# Tuning a nanobody against a Paenibacillus DUF4037 protein

The target, a DUF4037 domain-containing protein from Paenibacillus (possibly one domain of it): MDAIKGKYLDLQLTLDWMRHPLKRGDIIATSLHCATIVRELCQLSYLLDGKSYPHDKWLSAYLSTTRFGRLQEQRIRDYMRTIPNGEPITPHLELSEYPCYQQAWELIDQSIQFIREAYGNYPWLDEWYLYG

The starting binder, a 120-residue nanobody: QVQLQESGGGLVQPGGSLRLSCAASGSDISLLIVGWYRQAPGKQREQVATIESGGRITYADSVKGRFTISRDNAKNTVYLQMNSLKPEDTAVYYCNALDFLGYGDIDNSWGQGTQVTVSS

Predicted structure:
């Protein structure tokens, strides 16, 4: 449980930190945060099965062997299409108007539902900012 | 650092309504996690409602369906609409703003509080 909680909180914090570069239109910083979100989602998928996650070079290779990965791998891959790829970001939009923010948030919500079903309801799922 | 000013508290009969305001200065409220907390005499401070930077909202179970948090970015203000008030809602209500700055730095700001009293 401690490893799951820790990775989940990392994921929430990474998404929260991304608000600044998104609002100012910073392509490089936004892309780095998006890539970190993908890595953390993959790592969390192994932890949700009670496994340690492999090194970064193998994270995607065995993702479909995990319960969460089987459910969400395609959505994680679809999320990658929203990551800025050198094109300008319109600054100062509401965060939910950026697909790379909104879709990451939706994937985190799926992890919340998975944790509730598999392990139970914990206050740090909704109130992550109190535990961060 | 952000400064927060609560207003809108008062005395109200059971079943009544109040609207609390939390006006922020010194930072853009749309970049902050803003919450309402309350503390009754002799009790620990508890979360009532929180709105995250991205708009996600969390309510305490005891207030779901009765209280509504909202944000007006143009006025740099967060609101708590409190309906169907009960004597158990009597407390000092505090506004809180969190800004996760990175590298372990967290800006955590509290207002002075506004008293809400629900009594017949």

The site was largely helical. The nanobody's Ile33, Thr50, Glu52, Leu98 and Phe100 gathered around the target's Tyr129, several also touching neighbouring Trp128. Its Ser30, Leu31 and Asp99 met a basic patch formed by the target's Arg19 and Lys23, while its Arg56 lay against the target's Trp105.

Every structure and binding outcome here was predicted by computer, and none was measured. Numbering runs sequentially along each chain, without an antibody scheme. Each mutant was built from and compared with the working design, the best one up to that point.

## 1. L31F, G54A and L98E

In CDR1, Leu31 packed against the target's Arg19 and Lys23. Gly54 in CDR2 grazed target Leu95 and Tyr101, and Leu98 in CDR3 rested on target Tyr129. Changing all three made binding far less likely, by the model. No reliable pose emerged, and the added bulk could not be separated from the added charge as a cause.

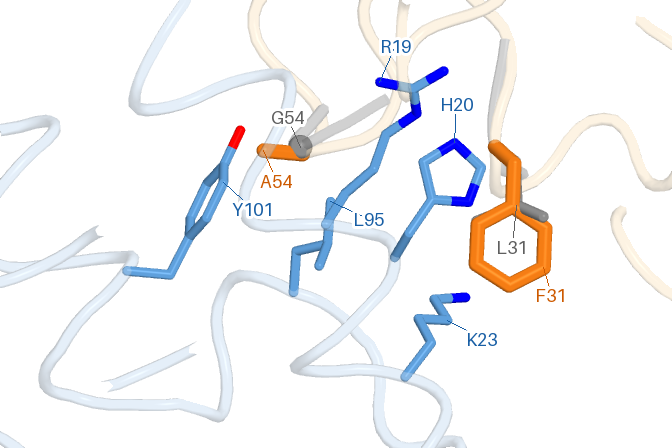
L31F and G54A laid onto the earlier pose near target Arg19, Lys23 and Leu95, with old side chains gray, new ones orange and target residues blue. In every panel, a dashed line is a polar contact in that particular model; some don't hold up in repeat predictions, and the text doesn't count them.

## 2. E52D

Glu52 in CDR2 hydrogen-bonded to the target's Trp128 and packed against both Trp128 and Tyr129. With aspartate there, predicted affinity fell sharply and the model found no convincing placement. The shorter side chain may have brought its charge along while offering the rings too little nonpolar surface.

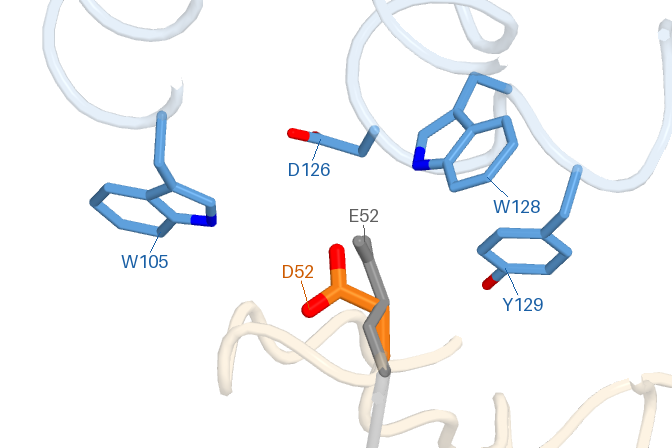
E52D beside target Asp126, Trp128 and Tyr129.

## 3. S53Y, D99L and F100L

Ser53 in CDR2 only brushed the target's Asp16, Arg19 and Leu95. In CDR3, Asp99 formed a salt bridge with target Arg19, and Phe100 packed against target Leu13, Trp128 and Tyr129. The mutant was a much poorer predicted binder, with no trustworthy pose. Crowding at 53, the missing charge or the missing ring could each have contributed.

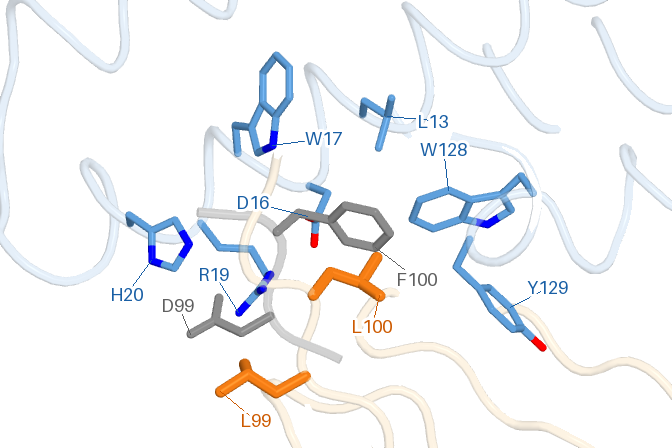
F100L and D99L near target Leu13, Arg19, Trp128 and Tyr129.

## 4. L98D

This time Leu98, which lay against the target's Tyr129, was changed alone. The mutant underperformed badly in silico and could not be placed with confidence. A short, charged side chain probably made a poor substitute for hydrocarbon against the tyrosine ring.

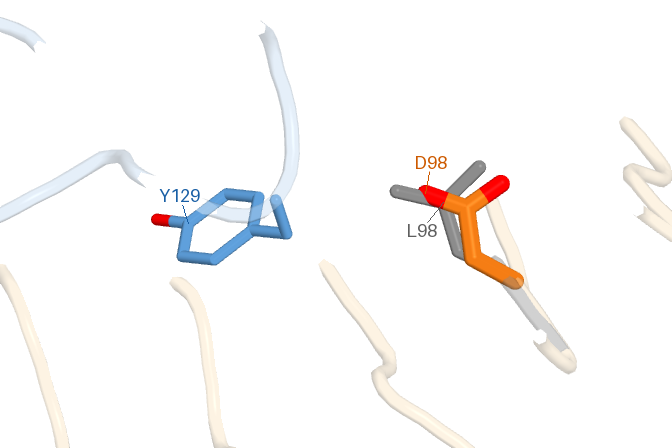
L98D beside target Tyr129.

## 5. T58Y

Thr58 in CDR2 hardly reached the target's Asp126, Glu127 and Tyr129. Tyrosine was predicted to boost binding, and this mutant became the working design. The new ring packed against Glu127, apparently filling space that threonine had left open. The gain came even though the binder's Gln47 stopped packing on Glu127 and its Thr50 lost a hydrogen bond to Tyr129.

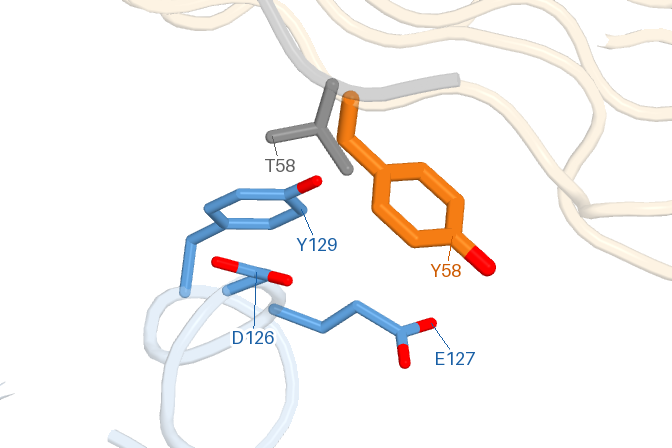
T58Y near target Asp126, Glu127 and Tyr129.

## 6. L31Q

Leu31 lay along the target's Arg19, His20 and Lys23, with its backbone hydrogen-bonded to Arg19. Glutamine left predicted affinity about level, and the change was not kept. It added a side-chain hydrogen bond to Arg19 but packed only against Lys23, so the polar gain may have offset the lost packing.

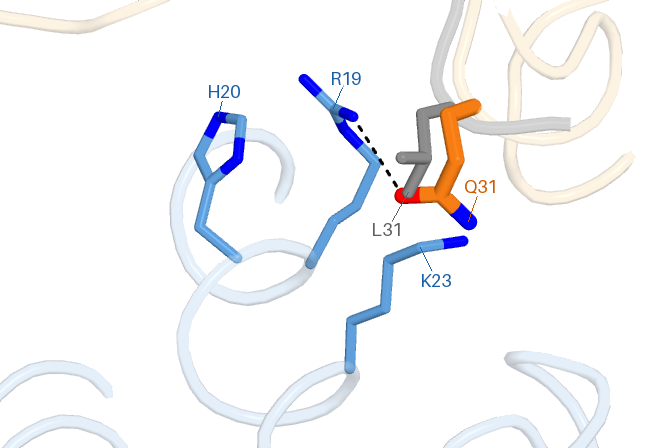
L31Q beside target Arg19, His20 and Lys23.

## 7. E52T, F100G and D105P

Glu52 and Phe100 both touched the target's Trp128 and Tyr129, and Phe100 also met target Leu13 and, through its backbone, Trp17. The binder's Asp105 in CDR3 had no lasting partner. Together, the changes were predicted to diminish binding severely, leaving no dependable pose. Removing the phenyl ring could have hollowed out the interface, and glycine and proline could have reshaped the loop, but no change was isolated.

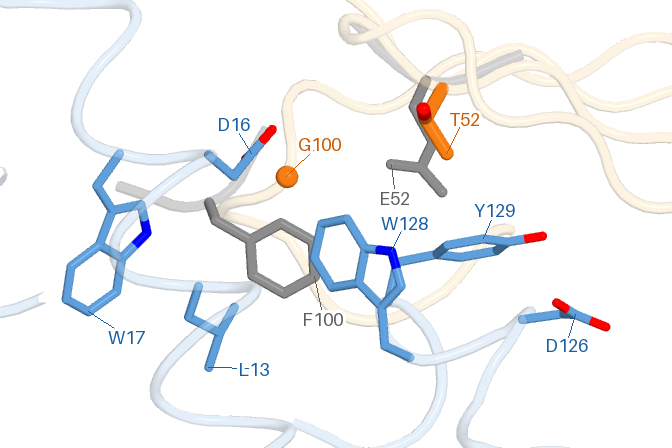
F100G and E52T near target Leu13, Trp17, Trp128 and Tyr129.

## 8. T50S, Y58N and F100I

Thr50 in CDR2 and Phe100 both packed against the target's Tyr129, while Tyr58 covered target Glu127. Predicted affinity dropped steeply. Ser50 hydrogen-bonded to Tyr129 instead of packing, Asn58 shifted to target Asp126, and Ile100 held target Leu13 and Trp128 but missed Tyr129. The binder's Glu52 also slipped off Tyr129, suggesting a collective loss of packing around that ring.

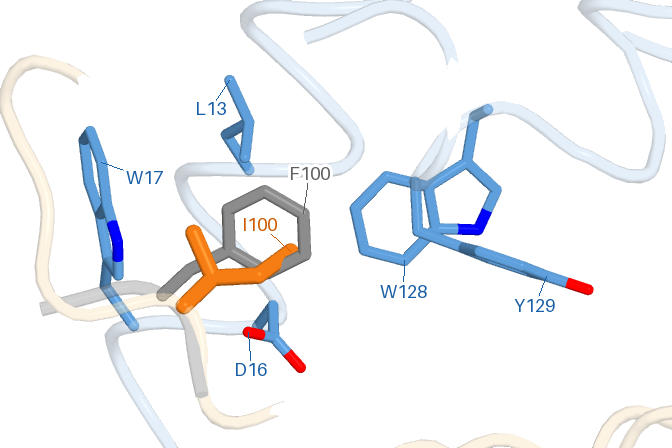
F100I near target Leu13, Trp128 and Tyr129.

## 9. L31Q, G102E and N108D

Leu31 still lay along the target's Arg19, His20 and Lys23. In CDR3, Gly102 skimmed target Trp17, and Asn108 made no steady contact. The mutant outperformed the working design in silico and replaced it, carrying all three changes forward.

Gln31 hydrogen-bonded to Arg19, and Asp108 found no partner. Glu102 packed against His20 and formed a salt bridge with target Arg24, while the binder's Arg56 gained contacts with target Ile112 and the Trp105 backbone. Since L31Q alone had been neutral, the new charge pair was a plausible cause, though G102E was never tested alone.

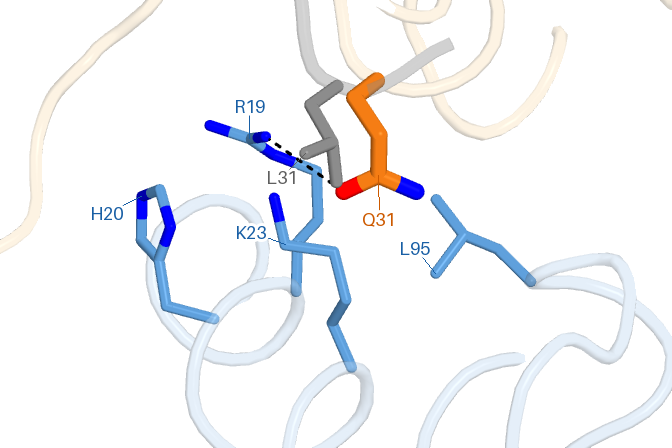
L31Q beside target Arg19, His20 and Lys23.

## 10. D105G

The binder's Asp105 had no consistent contact with the target. With glycine, the mutant was about as likely to bind, by the model, and the working design stood. Gly105 was equally unengaged, and new hydrogen bonds elsewhere, from binder Arg56 to target Gln12 and binder Glu102 to target His20, brought no evident benefit.

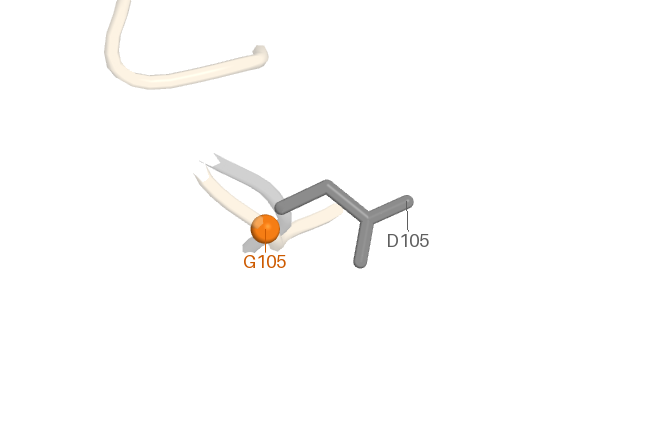
D105G, with no target residue close enough to be drawn.

## 11. E52D

This change was tried again in the current working design, where Glu52 still touched the target's Trp128 and Tyr129. The result was a poorer predicted binder. Asp52 kept the hydrogen bond to Trp128 but packed on neither ring, which probably mattered more. The binder's Ser53 gained a hydrogen bond to target Asp16, while its Gln47 lost one to target Glu127.

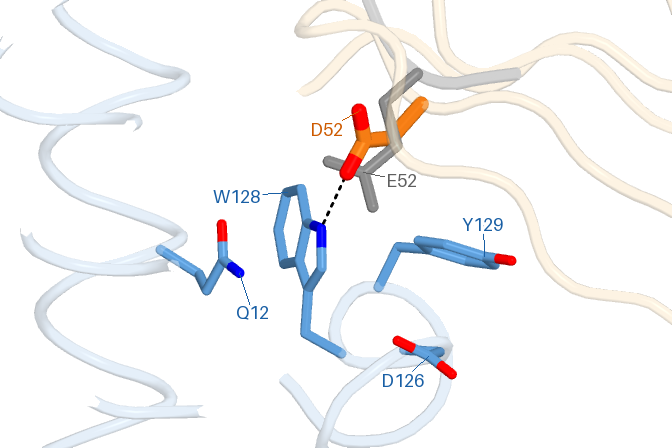
E52D near target Asp126, Trp128 and Tyr129.

## 12. Q31L, E102G and D105G

Gln31 hydrogen-bonded to the target's Arg19, Glu102 engaged target His20 and Arg24, and the binder's Asp105 lacked a partner. Predicted affinity fell a long way. Leu31 recovered its earlier packing, but Gly102 gave up both contacts, and the binder's Leu101 lost its backbone hydrogen bond to target Trp17. Because the swaps at 31 and 105 had each made little difference alone, the loss of Glu102 was the likeliest explanation.

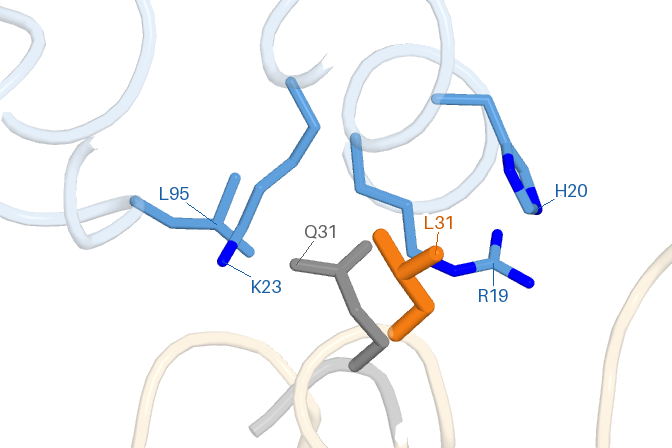
Q31L beside target Arg19, His20 and Lys23.

## 13. R56S, Y58T and D99V

Arg56 in CDR2 packed against the target's Trp105 and Ile112 and formed a salt bridge with target Asp109. Tyr58 lay on target Glu127, and Asp99 paired with target Arg19. The mutant was far less likely to bind, by the model, which gave no credible pose. Stripping away charge pairs and a ring together probably removed too much, though their shares remained unknown.

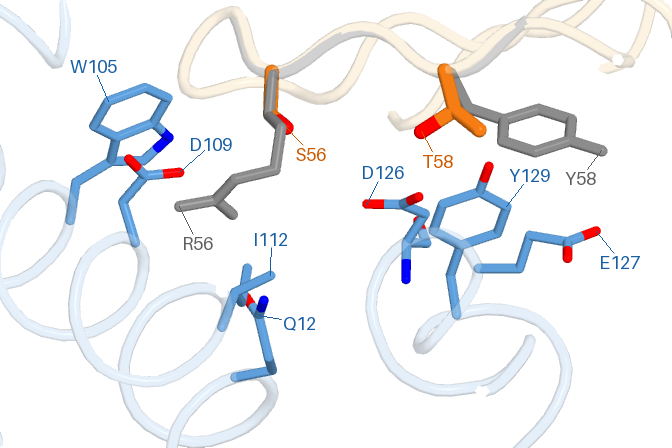
R56S and Y58T laid onto the earlier pose near target Trp105, Asp109, Ile112 and Glu127.

## 14. E52T

Here threonine alone replaced Glu52, the partner of the target's Trp128 and Tyr129. Predicted affinity rose, making this the new working design. Thr52 let go of Trp128 but kept packing against Tyr129, which aspartate had failed to do. It also removed a negative charge near target Asp126, and that combination may explain the gain. The binder's Ser53 hydrogen-bonded to target Asp16, but it had also done so in mutant 11, so that bond alone could not account for the result.

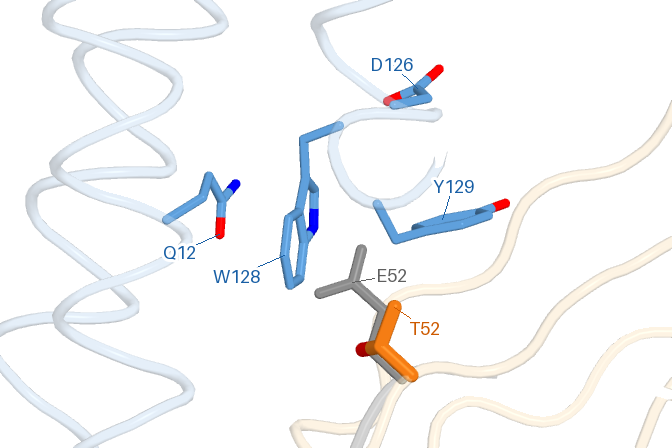
E52T near target Asp126, Trp128 and Tyr129.

## 15. Y58N

Tyr58 packed against the target's Glu127. Asparagine in its place was predicted to diminish binding greatly. Asn58 hydrogen-bonded to Glu127 and touched target Asp126, while the binder's Gln47 lost its hydrogen bond to target Tyr129. A small polar group apparently could not replace the ring's broad surface.

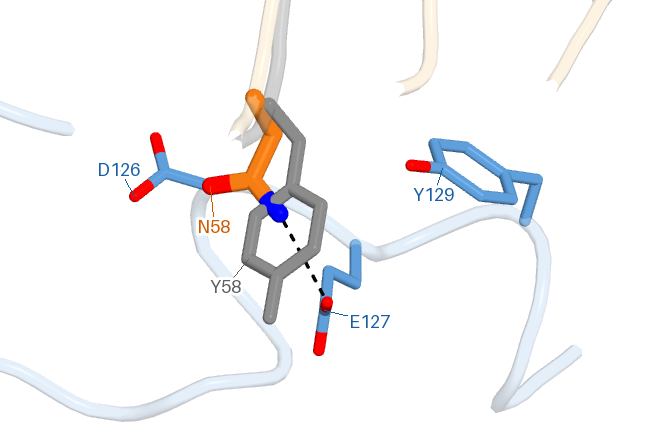
Y58N near target Asp126, Glu127 and Tyr129.

## 16. S53F

Ser53 now hydrogen-bonded to the target's Asp16. The phenylalanine mutant underperformed by a wide margin in silico and had no well-defined pose. Its ring could not make that bond and was probably too large for the space, a problem the tyrosine in mutant 3 may have shared.

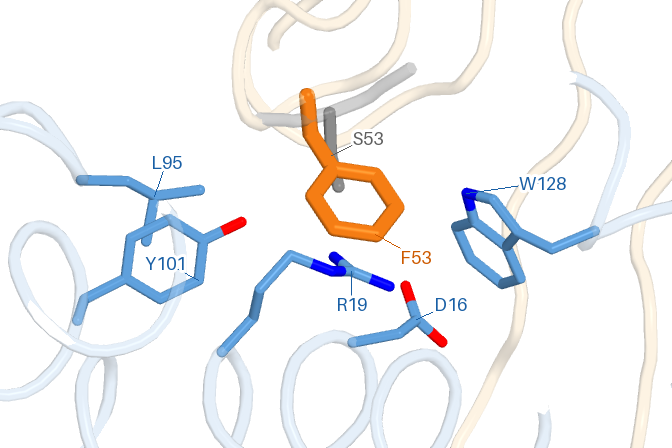
S53F near target Asp16, Arg19, Leu95 and Trp128.

## 17. Y58K

Lysine replaced Tyr58, which rested on the target's Glu127 next to Asp126. This mutant was less likely to bind, by the model. Lys58 packed against both acidic residues and formed a salt bridge with Asp126, but the binder's Gln47 lost its hydrogen bonds to target Glu127 and Tyr129. A rigid ring seemed to support this region better than a flexible chain, even one of complementary charge.

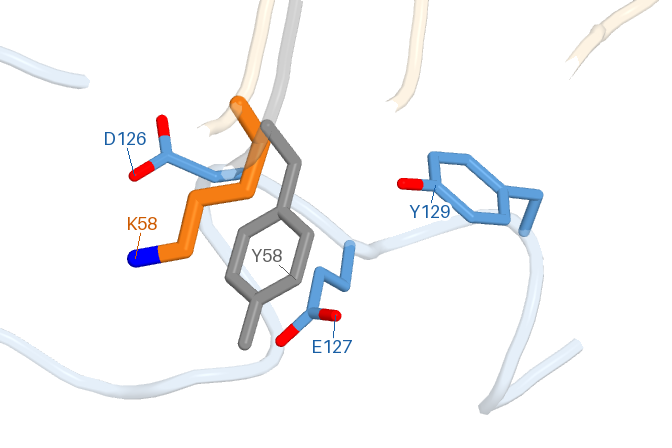
Y58K near target Asp126, Glu127 and Tyr129.

## 18. L98I

Leu98, still against the target's Tyr129, was exchanged for its isomer. Predicted affinity was essentially unchanged, and leucine was retained. Ile98 only grazed the ring, so staying nonpolar may have mattered more here than close packing, in keeping with the result for aspartate.

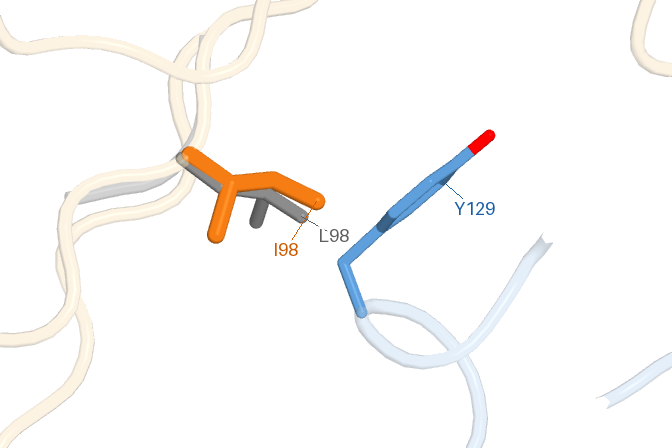
L98I beside target Tyr129.

## The final design

The best design was mutant 14, which carried L31Q, E52T, T58Y, G102E and N108D. It was a far better predicted binder than the starting nanobody, and its interface was modelled with confidence.

Its sequence: QVQLQESGGGLVQPGGSLRLSCAASGSDISQLIVGWYRQAPGKQREQVATITSGGRIYYADSVKGRFTISRDNAKNTVYLQMNSLKPEDTAVYYCNALDFLEYGDIDDSWGQGTQVTVSS

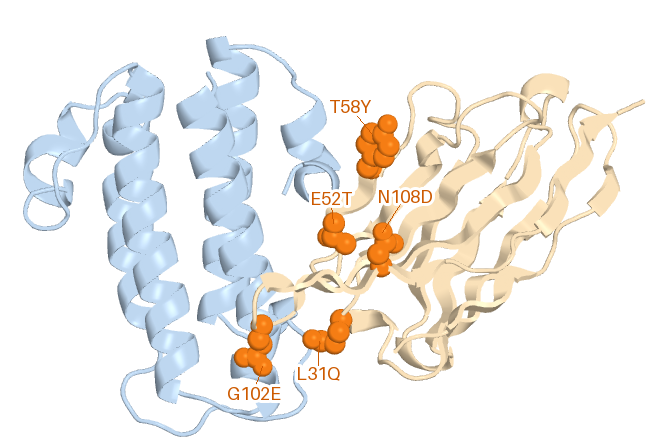
The whole final complex, with the target pale blue, the binder pale orange and the side chains that differ from the start as orange spheres.

## What this target wants

The predictions favored a mostly nonpolar collar around the target's Trp128 and Tyr129, supplied by the binder's Ile33, Thr50, Thr52, Leu98 and Phe100, with Gln47 adding hydrogen bonds. Position 52 did best with small, uncharged threonine, and 98 accepted leucine or isoleucine. Position 58 preferred tyrosine against target Glu127, while 53 suited a small hydrogen-bond donor facing target Asp16.

Around that core, the favored designs matched charges: binder Asp99 with target Arg19, Glu102 with target Arg24, and Arg56 with target Asp109. These pairs, like Phe100, were only ever altered alongside other changes, so their individual value remained an inference. Binder position 31 tolerated leucine or glutamine, and 105 tolerated aspartate or glycine.

The predictions argued against aspartate at 52 or 98, a bulky ring at 53, and trading the tyrosine at 58 for a hydrogen bond or salt bridge.